# Tuning a minibinder against reactive intermediate/imine deaminase

Target sequence, reactive intermediate/imine deaminase: MREEINTSNAPKAIGPYTQAIKANGMLFLSGQIALIPDTMEMNDSSIETETNQVLDNLTAVLKEGGCAFNDVIRTEIFLKDMNDFAVVNKLYEEKLEGVNPKPARFTVEVARLPKDARIEISLVAVCKD

Starting minibinder, 87 residues: SSEEDQEELREALKEIYKMAKESMKENGKLTEKVIKAIKSYIDRIVNMKDLDEDDREMFERRLKLALLNYGVDKEDIERFLELLRRR

The site on the target combines loops (Ser8, Asn9 and much of Ile36 to Ser45) with a helical face running from Thr49 to Lys63, near Lys95. The binder meets it mainly with helices 1 and 3. All structures and outcomes here are computed predictions, not measurements. Each trial mutates the template, meaning the best design so far, and is compared with it. Residues belong to the binder unless identified as the target's.

## Helix 1 and the target's loops

Trial 1 changes Arg10 to Gln and Met58 to Gln. Arg10 lies against target Ser8 and Asp38 and hydrogen-bonds to target Asn9, which Met58 also touches. Predicted binding is much weaker, and the complex cannot be modelled reliably. Losing a positive charge near an aspartate could be responsible, as could losing the methionine's nonpolar surface.

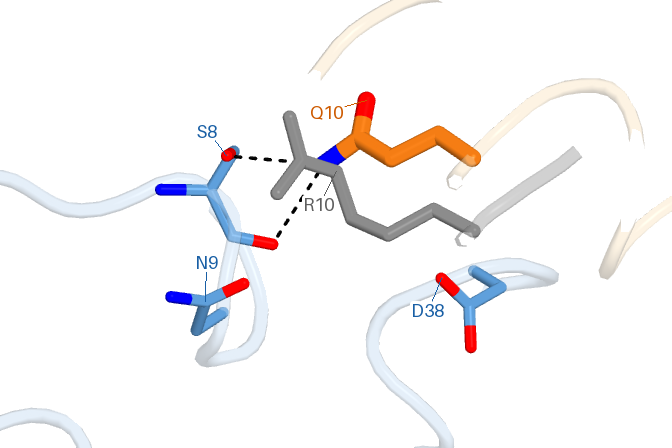
Arg10 to Gln beside target Ser8, Asn9 and Asp38, with the old side chain gray, the new one orange and target residues blue. In every panel, a dashed line is a polar contact in that particular model; the text follows the consensus of the predictions, so the two can differ.

Trial 2 mutates Tyr17, whose ring rests on target Ile36, to Lys. The variant underperforms badly in silico and finds no dependable placement. A flexible, charged chain is probably a poor substitute for a ring against isoleucine.

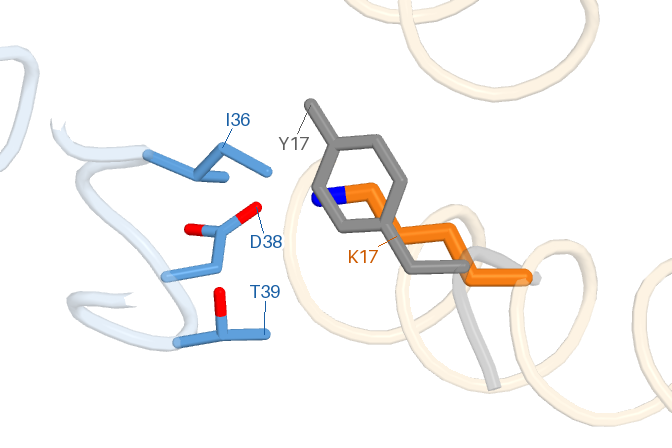
Tyr17 to Lys near target Ile36, Asp38 and Thr39.

Trial 3 combines Gln6 to Glu, Leu13 to Met and Phe59 to Tyr. Gln6 hydrogen-bonds to target Asn9, Phe59 grazes the same residue, and Leu13 has no consistent partner. The result is a large predicted loss, with the binding mode left uncertain. Glutamate lacks glutamine's hydrogen-bond donor, which may matter, but the three mutations cannot be separated.

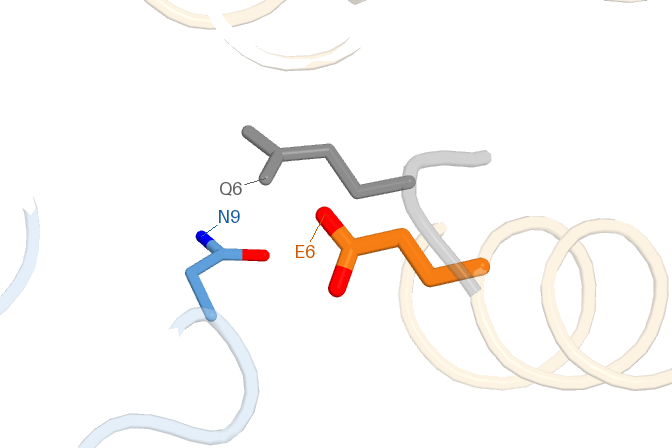
Gln6 to Glu beside target Asn9.

## Helix 3 and the edges of the site

Trial 4 changes Lys14 to Arg, Met58 to Phe and Leu65 to Tyr. Lys14 touches target Asp38, Met58 touches target Asn9, and Leu65 sits on target Asn52 and Gln53. The set is predicted to be neutral, so the template stays. Arg14 keeps its partner, Phe58 additionally reaches target Asp56 and Ala60, and Tyr65 trades target Gln53 for Asp56. Contacts elsewhere both form and break. There seems to be room for rings on helix 3, without a net reward.

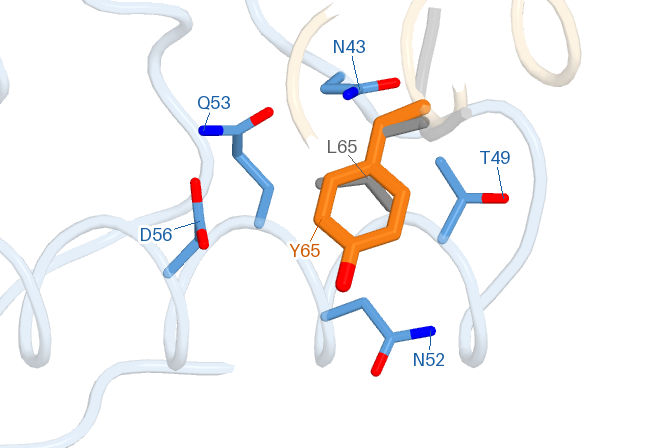
Leu65 to Tyr among target Asn43, Thr49, Asn52, Gln53 and Asp56.

Trial 5 makes Glu3 to Gln and Asp52 to Glu. Glu3 only brushes target Ser8, while Asp52, in a binder loop, forms a salt bridge with target Lys63. Predicted binding is essentially unchanged, and neither mutation is kept. Gln3 has no lasting contact and Glu52 preserves the bridge, suggesting that either acid can reach the flexible lysine.

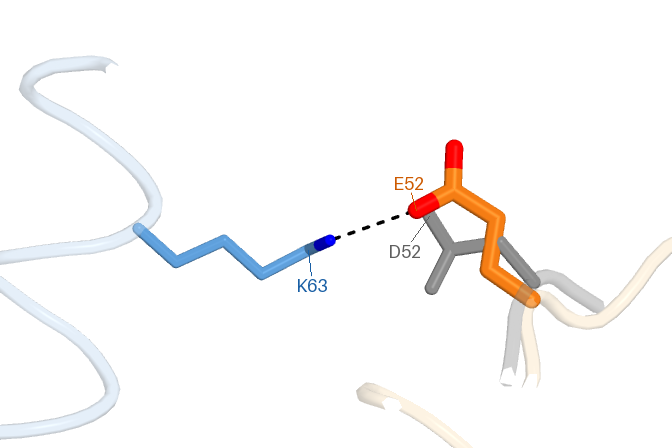
Asp52 to Glu opposite target Lys63.

Trial 6 mutates Arg62 to Leu. This helix 3 arginine touches target Asn9 and Pro37, hydrogen-bonds to that asparagine's backbone and forms a salt bridge with target Asp56. The mutation is predicted to be strongly deleterious, leaving no trustworthy model of the complex. Leucine offers neither charge nor side-chain hydrogen bonds, so it likely cannot tie these parts of the target together.

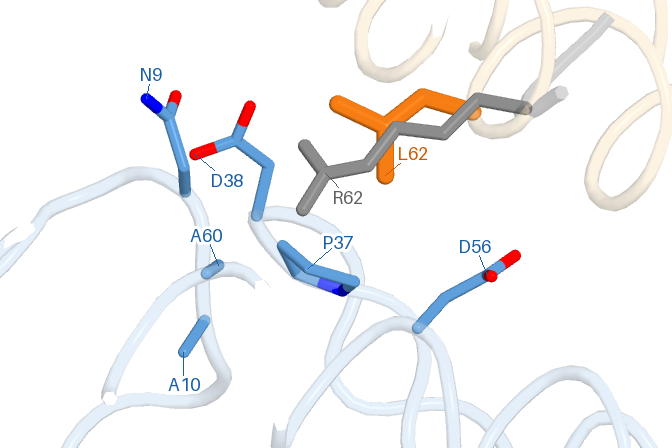
Arg62 to Leu near target Asn9, Pro37, Asp38 and Asp56.

## Around target Ile36 and Asp38

Trial 7 changes Tyr17, the ring on target Ile36, to Phe. The variant is predicted to bind much better and becomes the template. Phe17 keeps target Ile36 and adds target Asp38 and Thr39. Leu13 now meets target Asp38 as Arg10 leaves it, and Arg62 moves its salt bridge there from target Asp56. Without a hydroxyl to accommodate, the ring may settle more closely against the loop. Together with the lysine result, this points to a preference for a nonpolar ring.

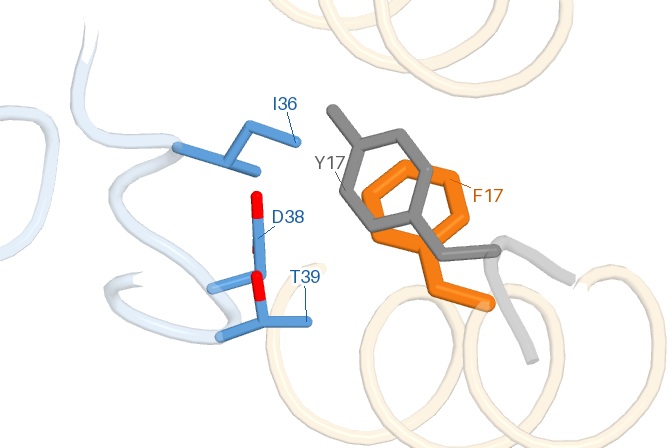
Tyr17 to Phe beside target Ile36, Asp38 and Thr39.

Trial 8 pairs Leu13 to Lys with Arg62 to Glu. Both original residues contact target Asp38, and Arg62 also engages target Asn9 and Pro37. A large predicted loss follows, and the binder's position becomes uncertain. Glu62 would bring negative charge near target Asp38 and Asp56, a plausible cause given the earlier cost of removing this arginine, though Lys13 may contribute.

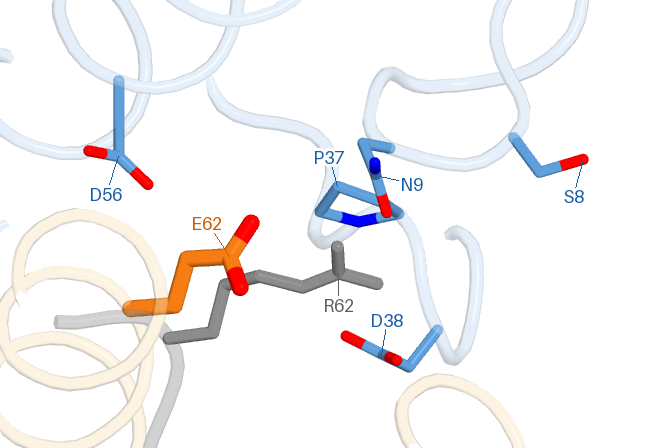
Arg62 to Glu, overlaid on the template's pose, near target Asn9, Pro37, Asp38 and Asp56.

## The far end of helix 3

Trial 9 introduces Met19 to Glu, Leu68 to Glu and Asn69 to Tyr. Met19, in helix 1, has no regular target contact. Leu68 rests on target Thr49, and Asn69 touches target Asn43 and hydrogen-bonds to the backbone of target Met42, Asp44 and Ser45. This combination is predicted to bind far worse. Glu68 only skims target Ser45 and Thr49. Tyr69 gives up the backbone bonds, lies against target Ile36 and Asn43, and hydrogen-bonds to target Glu41. Glu19 stays off the interface, so any harm it does would be indirect, perhaps through the binder's fold.

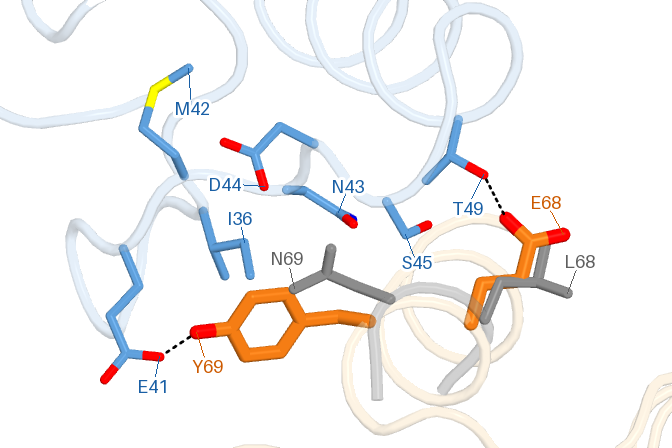
Asn69 to Tyr and Leu68 to Glu near target Ile36, Glu41, Asn43, Ser45 and Thr49.

Trial 10 changes Arg10 to Lys, Lys21 to Tyr and Leu65 to Ile. Arg10 contacts target Ser8 and Asn9, and Lys21 forms a salt bridge with target Glu41. Leu65 covers target Asn52, Gln53 and Asp56, with a backbone hydrogen bond to target Asn43. Predicted binding is far weaker, and no reliable arrangement emerges. Tyrosine cannot keep the salt bridge, lysine has less reach than arginine, and isoleucine suits a helix less well than leucine. Any of these could matter.

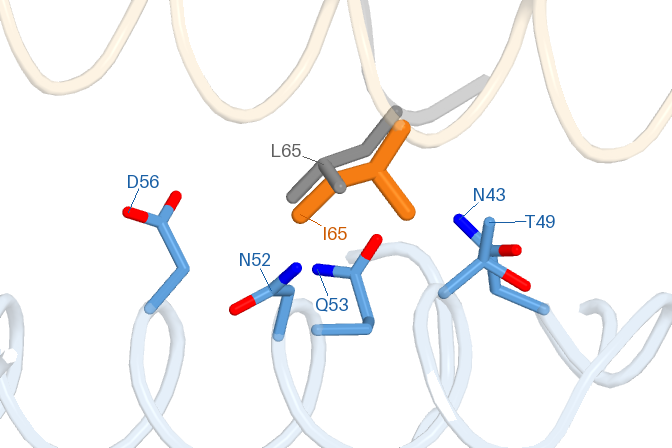
Leu65 to Ile, overlaid on the template's pose, near target Asn43, Asn52, Gln53 and Asp56.

Trial 11 makes Leu65 to Glu and Asn69 to Met, replacing the leucine on the target's helical face and the asparagine bonded to its loop backbone. The pair is predicted to be highly deleterious, and the modelled complex is unreliable. Glu65 might be repelled by target Asp56, while methionine cannot reproduce the asparagine's hydrogen bonds.

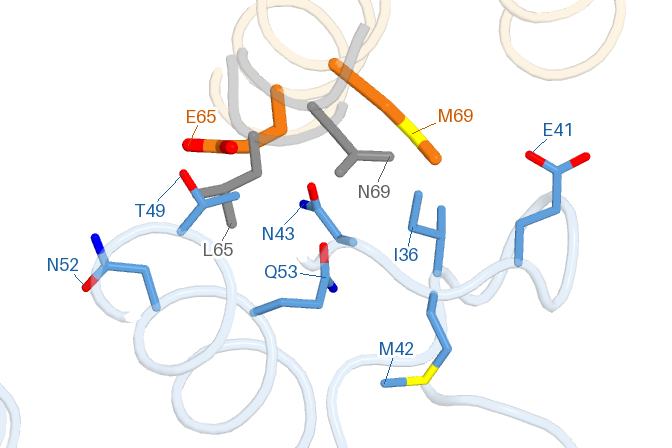
Asn69 to Met and Leu65 to Glu near target Met42, Asn43, Asn52 and Gln53.

Trial 12 combines Leu68 to Glu, Asn69 to Tyr and Tyr70 to Leu. Leu68 touches target Thr49, Asn69 bonds to the loop backbone, and Tyr70 grazes target Ile36, Thr39 and Glu41. The variant outperforms the template in silico, and all three mutations carry forward. Glu68 hydrogen-bonds to target Thr49. Tyr69 spreads over target Ile36, Glu41 and Asn43, hydrogen-bonding to the glutamate, while Leu70 makes no persistent contact. Arg62 swings back to target Asp56, and Leu13 loses target Asp38.

Trial 9 shares two of these mutations, so the difference lies in retaining Met19, introducing Leu70, or both. The smaller residue at 70 may make room for the new ring at 69.

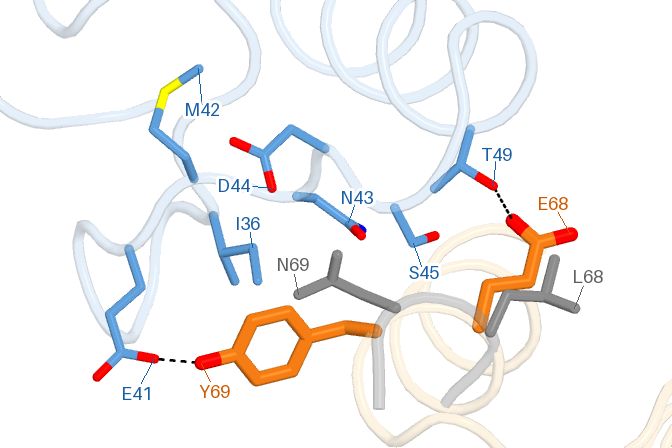
Asn69 to Tyr and Leu68 to Glu near target Ile36, Glu41, Asn43 and Thr49.

Trial 13 mutates Tyr69, now lying across target Ile36, Glu41 and Asn43, to Ser. The predicted loss is large, and the binder can no longer be placed with certainty. Serine is probably too short to supply either tyrosine's broad contact or the backbone bonds that asparagine makes here.

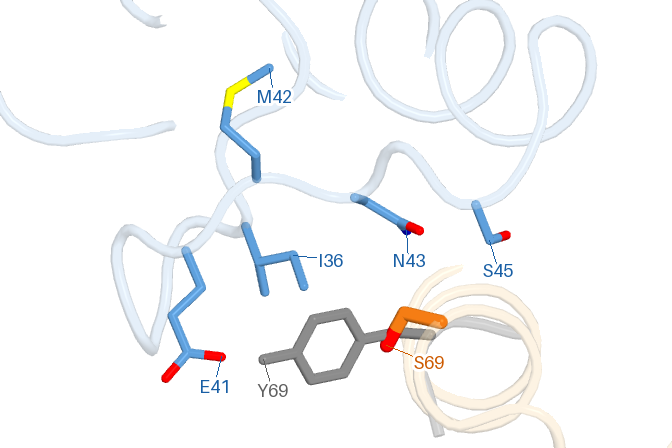
Tyr69 to Ser near target Ile36, Glu41 and Asn43.

## Across the interface, from target Lys63 to the loops

Trial 14 changes Glu22 to Lys and Asp52 to Glu. Glu22, in helix 1, has no stable target partner, and Asp52 pairs with target Lys63. The mutations are predicted to be beneficial together, and both join the template. Lys22 remains off the interface and Glu52 keeps the salt bridge. Asp54 gains its own bridge to target Lys63, Arg61 settles against target Asp56 as Arg62 leaves it, and Leu13 regains target Asp38.

Glu52 was part of a neutral pair in trial 5, so Lys22 may help, perhaps through long-range attraction to the acidic loop. The template has since changed, however, so the credit remains uncertain.

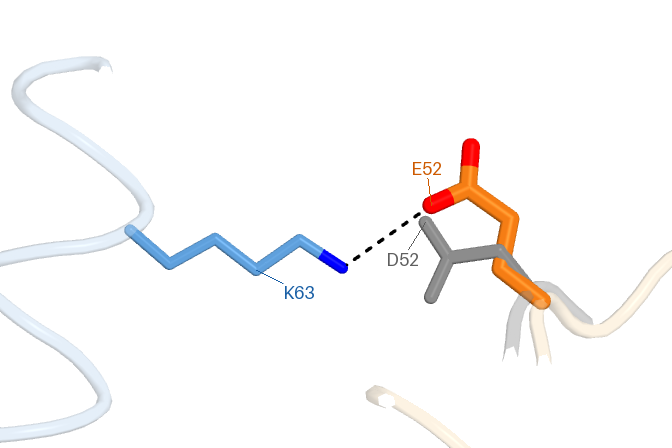
Asp52 to Glu opposite target Lys63.

Trial 15 mutates Leu13, which leans on target Asp38, to Ala. The variant is predicted to bind much worse. Ala13 no longer reaches the target, Phe17 loses target Ile36 and Asp38, and Arg61 loosens against target Asp56. Leucine's particular shape may support the ring one helical turn away, which would fit the poor showing of the sets containing Met13 or Lys13.

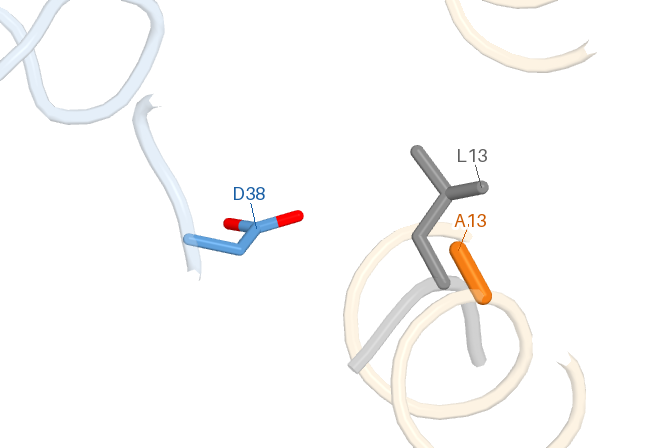
Leu13 to Ala beside target Asp38.

Trial 16 changes Asp54, which touches target Lys63 and forms a salt bridge with it, to Glu. The predicted effect is neutral, and Asp54 stays. Glu54 keeps the contact but loses the bridge, which may be dispensable because Glu52 and Asp55 already pair with that lysine.

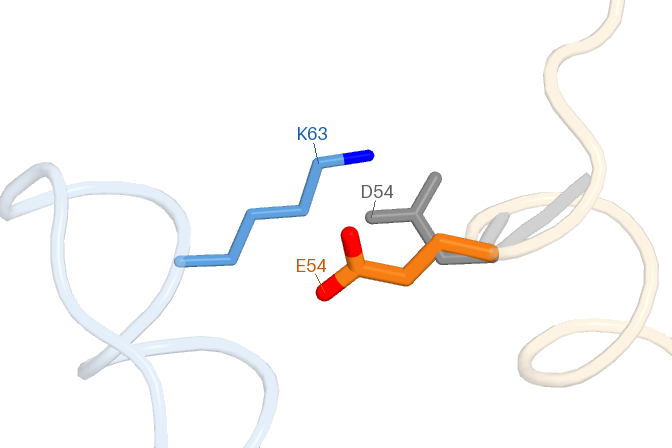
Asp54 to Glu beside target Lys63.

Trial 17 makes Phe17 to Lys, Leu65 to Arg and Tyr69 to Arg. The two rings share target Ile36, and the leucine covers target Asn52, Gln53 and Asp56. The variant underperforms severely in silico, with no credible binding mode. Despite nearby target acids, positive charges apparently cannot replace these packing surfaces. Lys17 alone was very costly in trial 2, so the arginines cannot be judged individually.

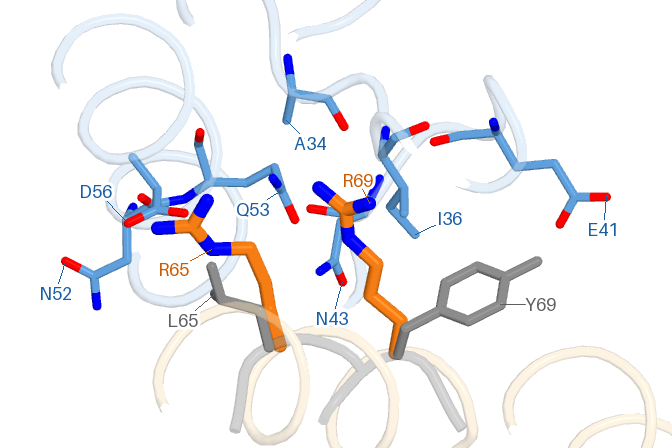
Leu65 to Arg and Tyr69 to Arg, overlaid on the template's pose, near target Ile36, Glu41, Asn43, Asn52, Gln53 and Asp56.

## What the target wants from a binder

The best design comes from trial 14 and carries Phe17, Lys22, Glu52, Glu68, Tyr69 and Leu70. It is predicted to bind far better than the starting design, and its interface is modelled with confidence.

Final sequence: SSEEDQEELREALKEIFKMAKKSMKENGKLTEKVIKAIKSYIDRIVNMKDLEEDDREMFERRLKLALEYLGVDKEDIERFLELLRRR

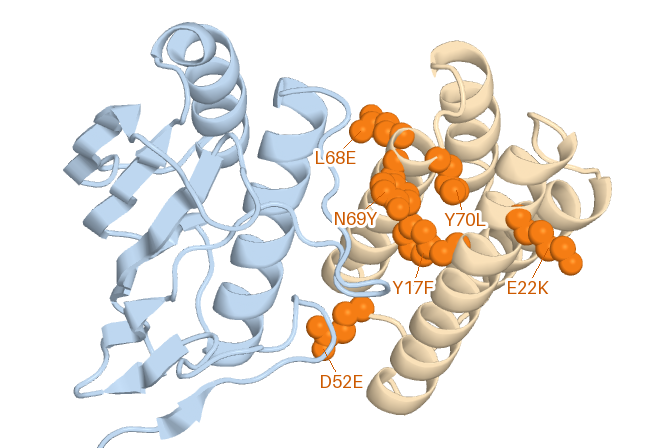
The final complex, with the target pale blue, the binder pale orange and side chains that differ from the start as orange spheres.

The predictions favor covering the target's loop around Ile36 and Asp38 with a nonpolar ring at 17, a supporting leucine at 13, and a tyrosine at 69 that also hydrogen-bonds to target Glu41. That tyrosine is favored in the company of Met19, Glu68 and Leu70. They also favor arginine at 62, within reach of target Asn9 and either target Asp38 or Asp56.

With less direct evidence, the models support keeping Gln6 and Arg10 by target Asn9, Lys21 by target Glu41, and a bulky, uncharged residue such as leucine or tyrosine at 65. Acids suit target Lys63, with aspartate or glutamate tolerated at 52 and 54.

The changes to avoid, according to the predictions, are putting lysine at 17, shrinking 13 to alanine or 69 to serine, and removing the positive charge at 62.